# Shaping a minibinder for a Thermococcus ATPase

The target is a putative ATPase from an unclassified *Thermococcus*, possibly just one domain of it.

Target sequence: MDRAVSILDGILGWLVLFGVKYLETKDFEKAMEATLNVAKGLLFGDLGELERRSRRYTEILRAIALGYSRWGLIRDYLAVKGMKTPEPRLYELLKNLKKRGWVEEENREYRLADPVVKLILRGS

Starting minibinder, 89 residues: MREENRRALESLPPETPELRAFMRMFIRAWRRYADRLPLARRALDILEAADREGAFHTVVVLAGLFAKSRPRPPSSAEILDYLEEELSQ

Structure prediction before any mutation:
């Protein structure tokens, strides 16, 4: 619930920020770039905290952002990145990401809760 | 809608397919919360109407104009109050 409220406020904040940048630049691509640069700065601390707990957290998020949305695809992505993860640990990592509100699961597919995070992670 | 806002809208580049795709991501995200959070329901109603009417550009610009008119960042409720008023007849 608290992450859900935070995500909702953040999404409205992105709308407002984009509107301000669009008025300043009069160019969609420049406004989007400026908005995403601010978003990266704001999210850097939160993503850094996750990475300090385990690099696997940020790589799981990146896998999902790239479209590897099912358990086996995430597992295989981690293995290719040199982060082979025993299945009990992968379960715990995904459970924690869901608990903290970073990912959502429906019909055995994972998605990022915040679409701006998806855009940022795909561009890195 | 205030006349100054309408003039500002007319002076800006029109809605693009990229803006529509960006806003549709937010619609999908908000649908998850609309049954639990009244603000999410209000936001979703505005954005789904904008999708149907080709008016995402209008919503984005109005939100930006509102934010610029204020000494501090507006709350989510204030944004939605403003948008609902400006988008109504």
């Amino acid at each position: 619930m608290d992450r859900a409220v935070s995500i909702l406020d953040g999404i409205l904040g992105w709308l407002v920020l984009f509107g301000v940048k669009y008025l300043e630049t009069k160019d969609f691509e420049k406004a989007m770039e400026a908005t995403l640069n601010v978003a990266k700065g704001l999210l850097f601390g939160d993503l850094g905290e996750l990475e300090r707990r385990s690099r696997r957290y940020t790589e799981i998020l990146r896998a999902i952002a790239l479209g590897y949305s099912r358990w086996g695809l995430i597992r295989d992505y981690l293995a290719v990145k040199g982060m082979k993860t025993p299945e009990p640990r992968l379960y715990e990592l995904l459970k924690n990401l869901k608990k903290r509100g970073w990912v959502e699961e429906e019909n055995r597919e994972y998605r990022l809760a915040d679409p701006v995070v998806k855009l940022i992670l795909r561009g890195s | 809608m205030r006349e100054e806002n309408r003039r500002a809208l007319e002076s800006l580049p029109p809605e693009t397919p990229e803006l529509r795709a960006f806003m549709r991501m937010f619609i999908r995200a908000w649908r998850r919360y609309a049954d639990r959070l009244p603000l999410a329901r209000r936001a979703l109603d505005i954005l789904e109407a904008a999708d149907r009417e080709g008016a995402f550009h209008t919503v984005v610009v109005l939100a930006g104009l509102f934010a610029k008119s204020r000494p501090r960042p507006p709350s989510s409720a204030e944004i939605l109050d403003y948008l609902e008023e400006e988008l109504s007849q």

The target's site is mostly helical and hydrophobic. It runs from A4 and L8 through I11, L15 and F18 to Y22 and F28, and also takes in P115, L119 and charged residues such as D9 and E104.

Every structure and outcome here is computed; nothing is measured. Each variant is built on and compared with the parent sequence, meaning the best design so far. Substitutions always refer to the binder.

## 1. W30->F + Y33->L

In binder helix 2, W30 rests on target L8, I11 and L12, while Y33 touches target A4 and hydrogen-bonds to E104. Do these substitutions strengthen binding?

Result: Yes, predicted binding is far stronger, and this becomes the parent sequence.

F30 keeps the tryptophan's partners, and L33 trades the hydrogen bond for contact with target L8. Smaller hydrophobic side chains may fit this helix better, though neither substitution can be credited alone.

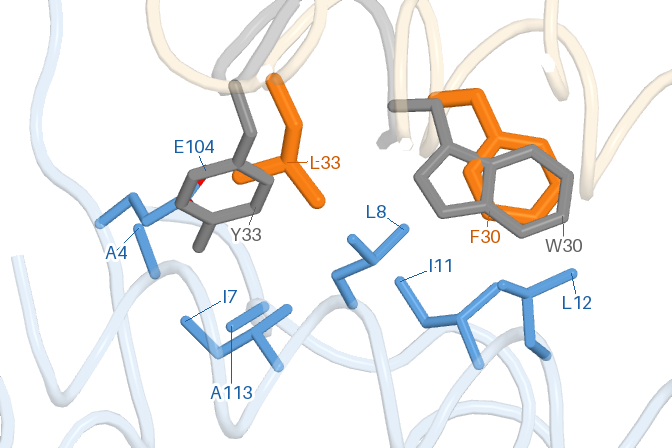
W30->F + Y33->L near target A4, L8, I11 and L12, with old side chains gray, new ones orange and target residues blue. Dashes in these pictures mark polar contacts in a single prediction; a bond that most other predictions lack is treated as absent in the text.

## 2. G64->F + A67->I + L80->G

G64 and A67 in binder helix 4 graze the target around V16 and V20, and L80 in helix 5 meets target L12. Does the binder become less sticky?

Result: Yes, it is predicted to be far less sticky.

No reliable binding arrangement emerges. Added bulk may hold helix 4 away from the target, while glycine removes a packing side chain.

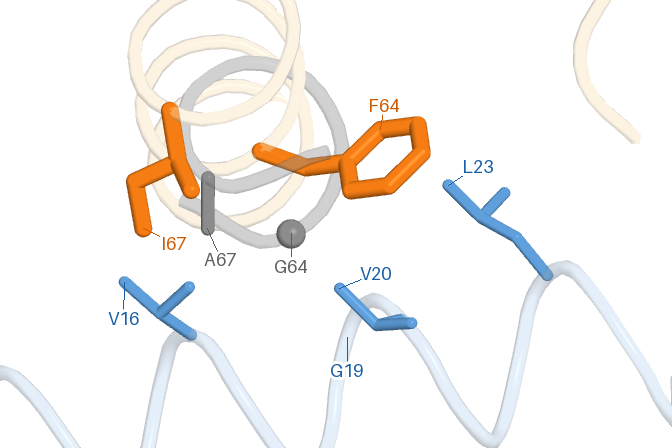
G64->F + A67->I beside target V16, G19, V20 and L23.

## 3. L12->A + V61->A + L62->F

Binder loop residue L12 lies against target Y22 and K26. In helix 4, V61 also meets target Y22, while L62 has no consistent partner. Is this variant a weaker or stronger binder?

Result: Apparently neither, by prediction, so the parent sequence stays.

Both alanines only brush the target, and F62 makes no lasting contact. Binder L65 loses target L23, but binder P13 picks up Y22, which may compensate.

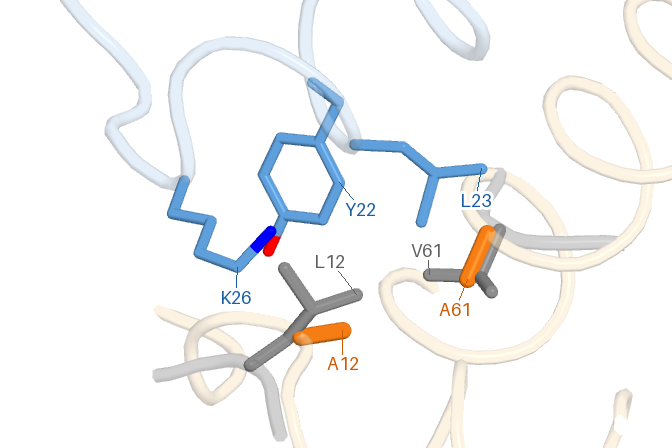
L12->A + V61->A near target Y22, L23 and K26.

## 4. A43->S + A67->T

A43 in binder helix 3 skims target L12, as A67 does target V16 and V20. If built, would this variant beat the parent sequence?

Result: Probably not; they are predicted to be even, and the substitutions are dropped.

T67 now packs against target V16 and V20, while S43 remains peripheral. The extra contact brings no evident benefit.

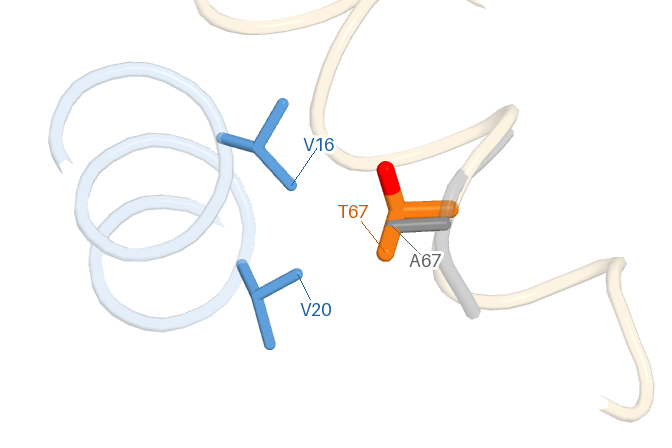
A67->T beside target V16 and V20.

## 5. A29->L + R36->Q + S76->D

In binder helix 2, A29 sits on target P115 and R36 grazes target M1 and A4. S76 in helix 5 hydrogen-bonds to target D9. Would this variant outcompete the parent sequence?

Result: No, it is expected to lose by a wide margin.

L29 hardly touches target P115, Q36 has no steady partner, and D76 bonds to the backbone of target I11 and L12. Binder F26 and F30 lose target I11 and L8, respectively. Crowding at position 29 or repulsion from target D9 may shift the binder.

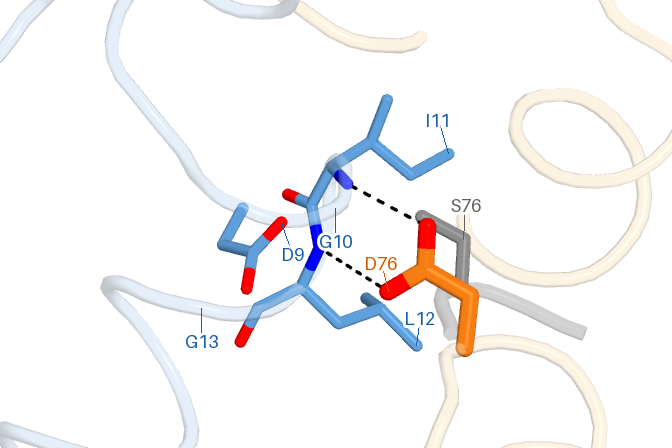
S76->D near target D9, G10, I11 and L12.

## 6. F26->L + L37->M

F26 in binder helix 2 nestles among target I11, W14 and L15, and loop residue L37 covers target A4, V5 and L8. Claim: this variant binds better. Agree or disagree?

Result: Disagree; its computed binding is worse.

M37 keeps the same partners, but L26 retains only target I11, and binder R32 loses its salt bridge to target E104. The missing ring is a plausible cause, despite a new hydrogen bond from binder H57 to target Y22.

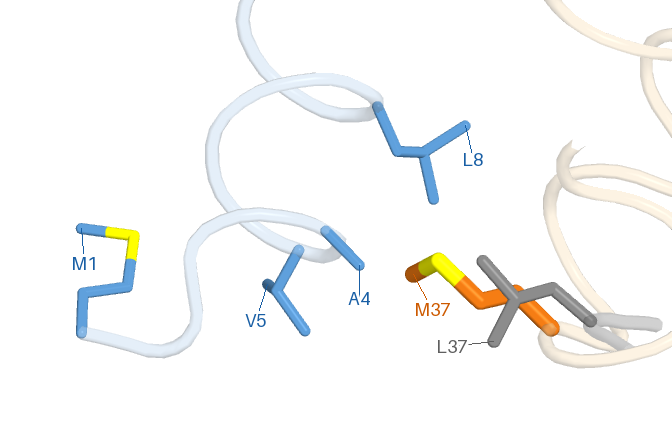
L37->M beside target M1, A4, V5 and L8.

## 7. F26->R + L80->F

Binder F26 contacts target I11, W14 and L15, and binder L80 leans on target L12. Do these substitutions bring stronger binding?

Result: No, modelled binding weakens sharply.

The binder cannot be placed with confidence. Burying arginine's charge among hydrophobic residues is probably costly, though the larger residue at 80 may contribute.

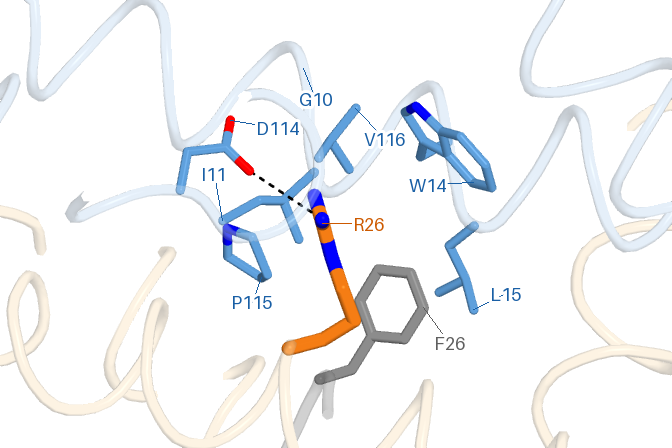
F26->R among target I11, W14, L15 and P115.

## 8. E18->D + F26->P

In binder helix 2, E18 lies against target F28, and F26 against target I11, W14 and L15. Does this pair make the binder less sticky?

Result: Yes, less sticky, according to the prediction.

D18 sits near the like charge of target E29, and P26 reaches only target I11. Repulsion, lost aromatic packing and proline's tendency to disrupt helices could all matter.

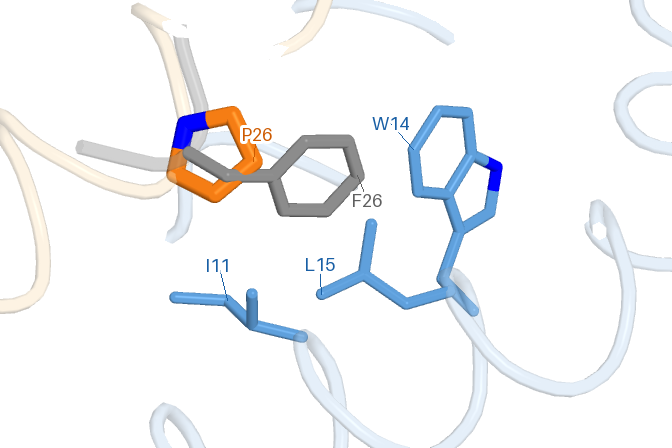
F26->P beside target I11, W14 and L15.

## 9. R36->K + V60->E

Binder R36 lightly touches target M1 and A4, while V60 in helix 4 presses on target F18 and Y22. Is this variant a weaker or stronger partner?

Result: Much weaker, the prediction suggests.

There is no trustworthy complex to inspect. Lysine preserves the charge at 36, so the likelier culprit is a carboxylate pushed against aromatic rings.

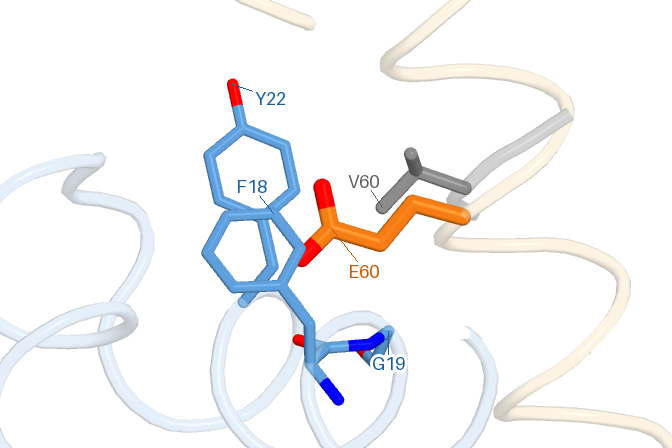
V60->E, laid onto the earlier design's pose, near target F18, G19 and Y22.

## 10. E18->R + L19->I + F30->N

Along binder helix 2, E18 meets target F28, L19 spans target F18 and F28, and F30 covers target L8, I11 and L12. Would this variant, once made, beat the parent sequence?

Result: Probably not; it is predicted to fall far short.

R18 gains a salt bridge to target E29, but I19 loses target F18 and N30 makes only glancing contact. The charge pair seems unable to repay the lost hydrophobic packing.

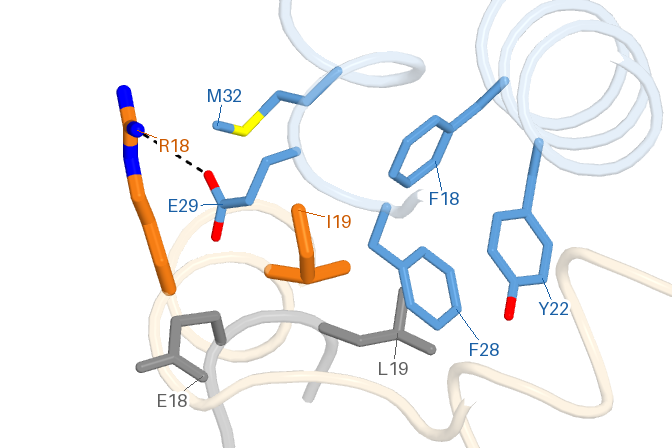
E18->R + L19->I near target F18, F28 and E29.

## 11. F22->Y + F26->R + L80->Y

F22 in binder helix 2 touches target F18, F28, M32 and L119. Binder F26 meets target I11, W14 and L15, and L80 meets target L12. Would this variant outcompete the parent sequence?

Result: No, it is expected to lose heavily.

No dependable pose is found. As in variant 7, arginine at 26 and a ring at 80 arrive together, so either could be responsible, as could the hydroxyl added at 22.

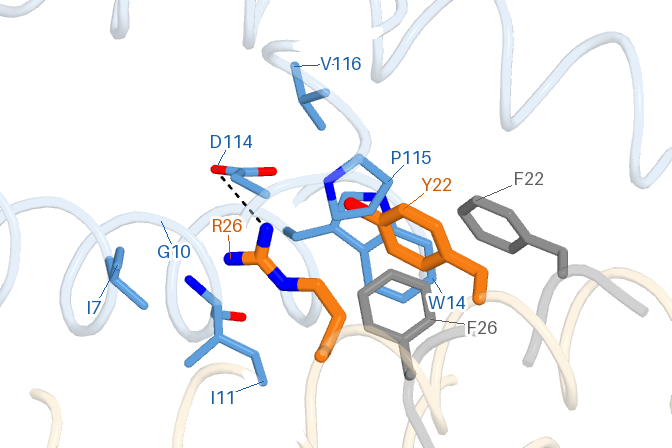
F22->Y + F26->R near target I11, W14, P115 and V116.

## 12. P13->K + M25->I

Binder loop residue P13 rests on target K26, and M25 in helix 2 bridges target P115 and L119. Claim: these substitutions improve binding. Agree or disagree?

Result: Disagree; predicted binding is worse.

K13 forms a salt bridge with target D27, but I25 loses target L119. Binder R32 and H57 also lose their links to target E104 and Y22. Branched isoleucine may lack methionine's reach.

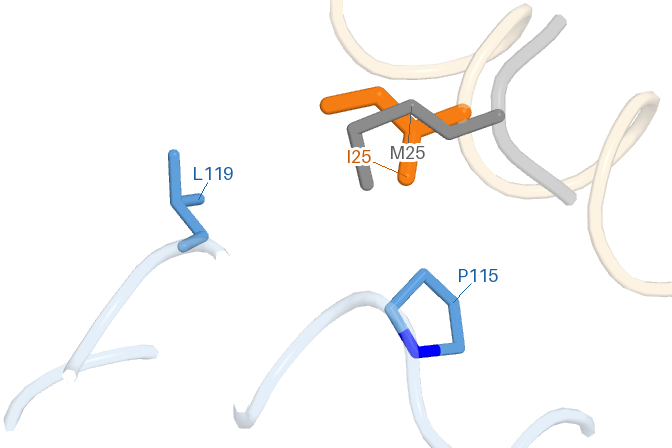
M25->I beside target P115 and L119.

## 13. L19->A + F30->Y + L39->K

Binder L19 contacts target F18 and F28, F30 contacts target L8, I11 and L12, and L39 in helix 3 shares target L8. Does this combination strengthen binding?

Result: No, computed binding drops steeply.

Y30 keeps its partners and adds a hydrogen bond to the backbone of target L12, and K39 still touches target L8. However, A19 loses target F18, and binder E18 loses target F28. Thinner packing there, plus polar groups on a greasy surface, may explain the drop.

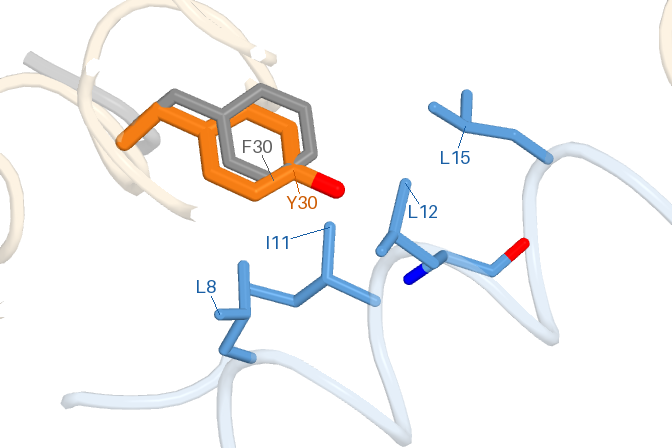
F30->Y among target L8, I11, L12 and L15.

## 14. L65->Y + S76->W

L65 in binder helix 4 lies on target L23, and S76 hydrogen-bonds to target D9. With these substitutions, is the binder less sticky?

Result: Yes, it is modelled as less sticky.

Both interactions survive, and W76 spreads over target L12, G13 and V16. Yet binder K68 and I79 lose target V20 and V16, respectively, suggesting that the large rings displace their neighbours.

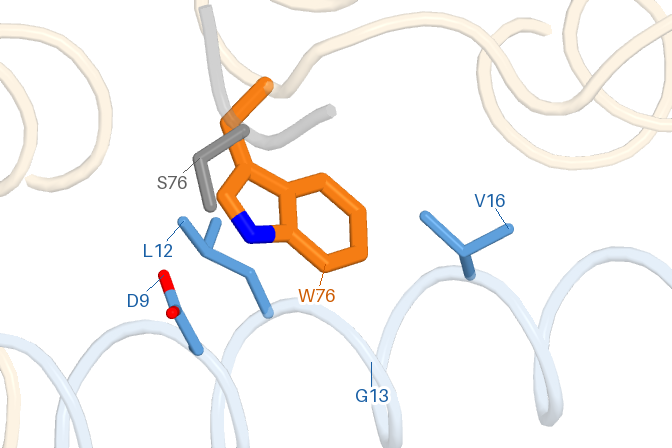
S76->W beside target D9, L12, G13 and V16.

## 15. L12->D + G64->L

Binder L12 touches target Y22 and K26, while G64 skims target V16, G19, V20 and L23. Does this variant make a weaker or stronger partner?

Result: Far weaker, by prediction.

Its position on the target is uncertain. Together with variant 2, this hints that position 64 has little room for a side chain, although the new charge at 12 could also hurt.

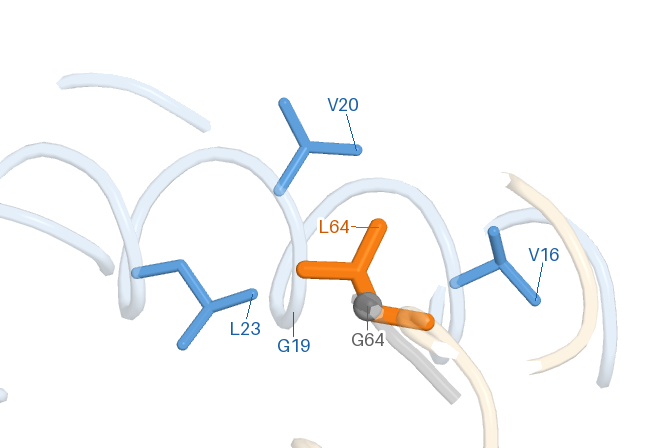
G64->L facing target V16, G19, V20 and L23.

## 16. P13->V + M25->A + V60->E

Binder P13 meets target K26, M25 meets target P115 and L119, and V60 meets target F18 and Y22. If built, would this variant beat the parent sequence?

Result: Probably not; its predicted binding falls far below.

Again no convincing complex forms. The echo of variant 9 points toward glutamate at 60, though that substitution is not tested alone.

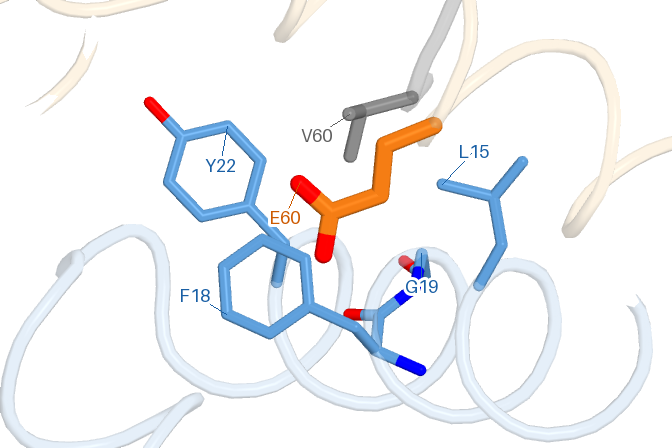
V60->E, laid onto the earlier design's pose, near target L15, F18, G19 and Y22.

## 17. A29->S + L37->V + H57->R

Binder A29 touches target P115, L37 covers target A4, V5 and L8, and H57 in helix 4 rests on target Y22. Would this variant outcompete the parent sequence?

Result: Yes, plausibly. It is predicted to bind better and becomes the new parent sequence.

All three positions keep their partners, S29 adds target I11, and binder L33 gains target I7. Helix 2 may settle more snugly, though the individual effects cannot be separated. The salt bridge from binder R32 to target E104 disappears, so it seems dispensable.

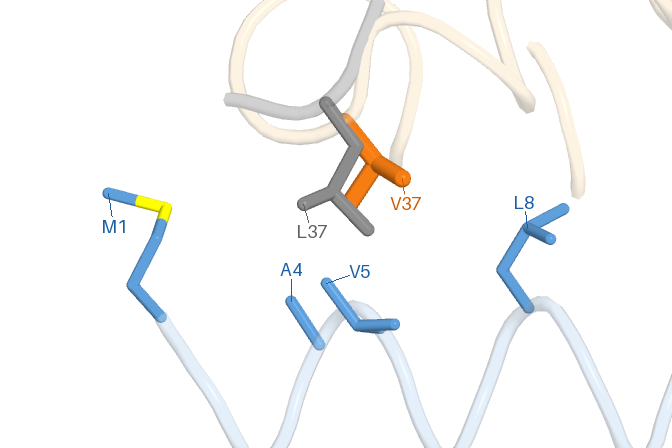
L37->V beside target M1, A4, V5 and L8.

## 18. L19->M + L39->E + V60->A

Binder L19 lies on target F18 and F28, L39 on target L8, and V60 on target F18 and Y22. Claim: this variant betters the new parent sequence. Agree or disagree?

Result: Disagree; it is predicted to bind worse.

M19 gains target Y22 while A60 loses it, and E39 stays against target L8. A smaller side chain at 60 and a charge beside leucine may outweigh the gain.

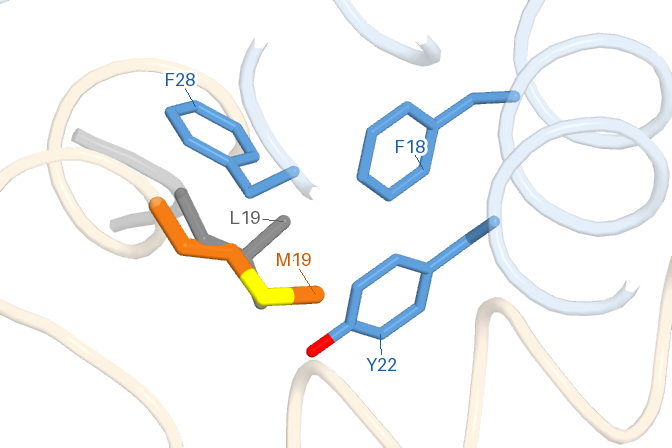
L19->M near target F18, Y22 and F28, with the old binder laid onto the new pose.

## The resulting design

Variant 17 is the best overall, carrying W30->F + Y33->L and A29->S + L37->V + H57->R. It is predicted to bind far better than the starting design, with a confidently modelled interface.

Final sequence: MREENRRALESLPPETPELRAFMRMFIRSFRRLADRVPLARRALDILEAADREGAFRTVVVLAGLFAKSRPRPPSSAEILDYLEEELSQ

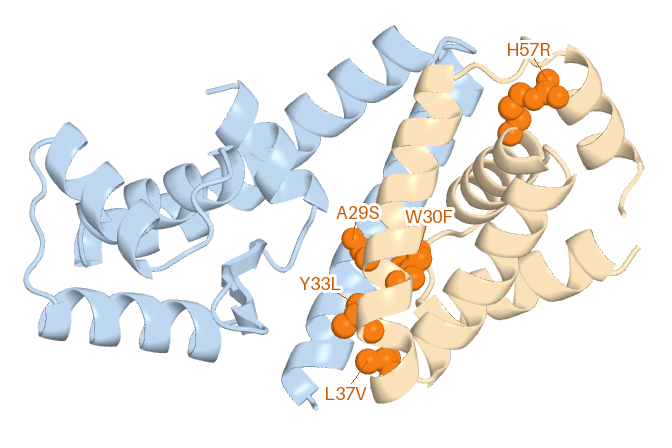
The final complex, with the target pale blue, the binder pale orange and side chains that differ from the start as orange spheres.

## What this target wants

The predictions favor a well-fitted hydrophobic face centred on binder helix 2. Because substitutions come in groups, the preferences at each position are inferences.

Binder L19 and F22 cover target F18 and F28, M25 reaches target P115 and L119, and F26 supplies a ring for target I11, W14 and L15. Around target L8, the favored set is nonpolar and moderately sized: binder F30, L33, V37 and L39. Position 29 appears to suit a small residue.

On binder helices 4 and 5, the predictions favor valine at 60, glycine at 64, leucine at 80 and a small hydrogen-bond donor at 76 facing target D9. Arginine at 57 fits beside target Y22, while binder positions 12 and 61 tolerate alanine.

They disfavor charge at binder positions 26, 39 and 60, polar replacements at 30, and bulk at 29, 64 and 76. New salt bridges and hydrogen bonds do not rescue variants that give up hydrophobic packing.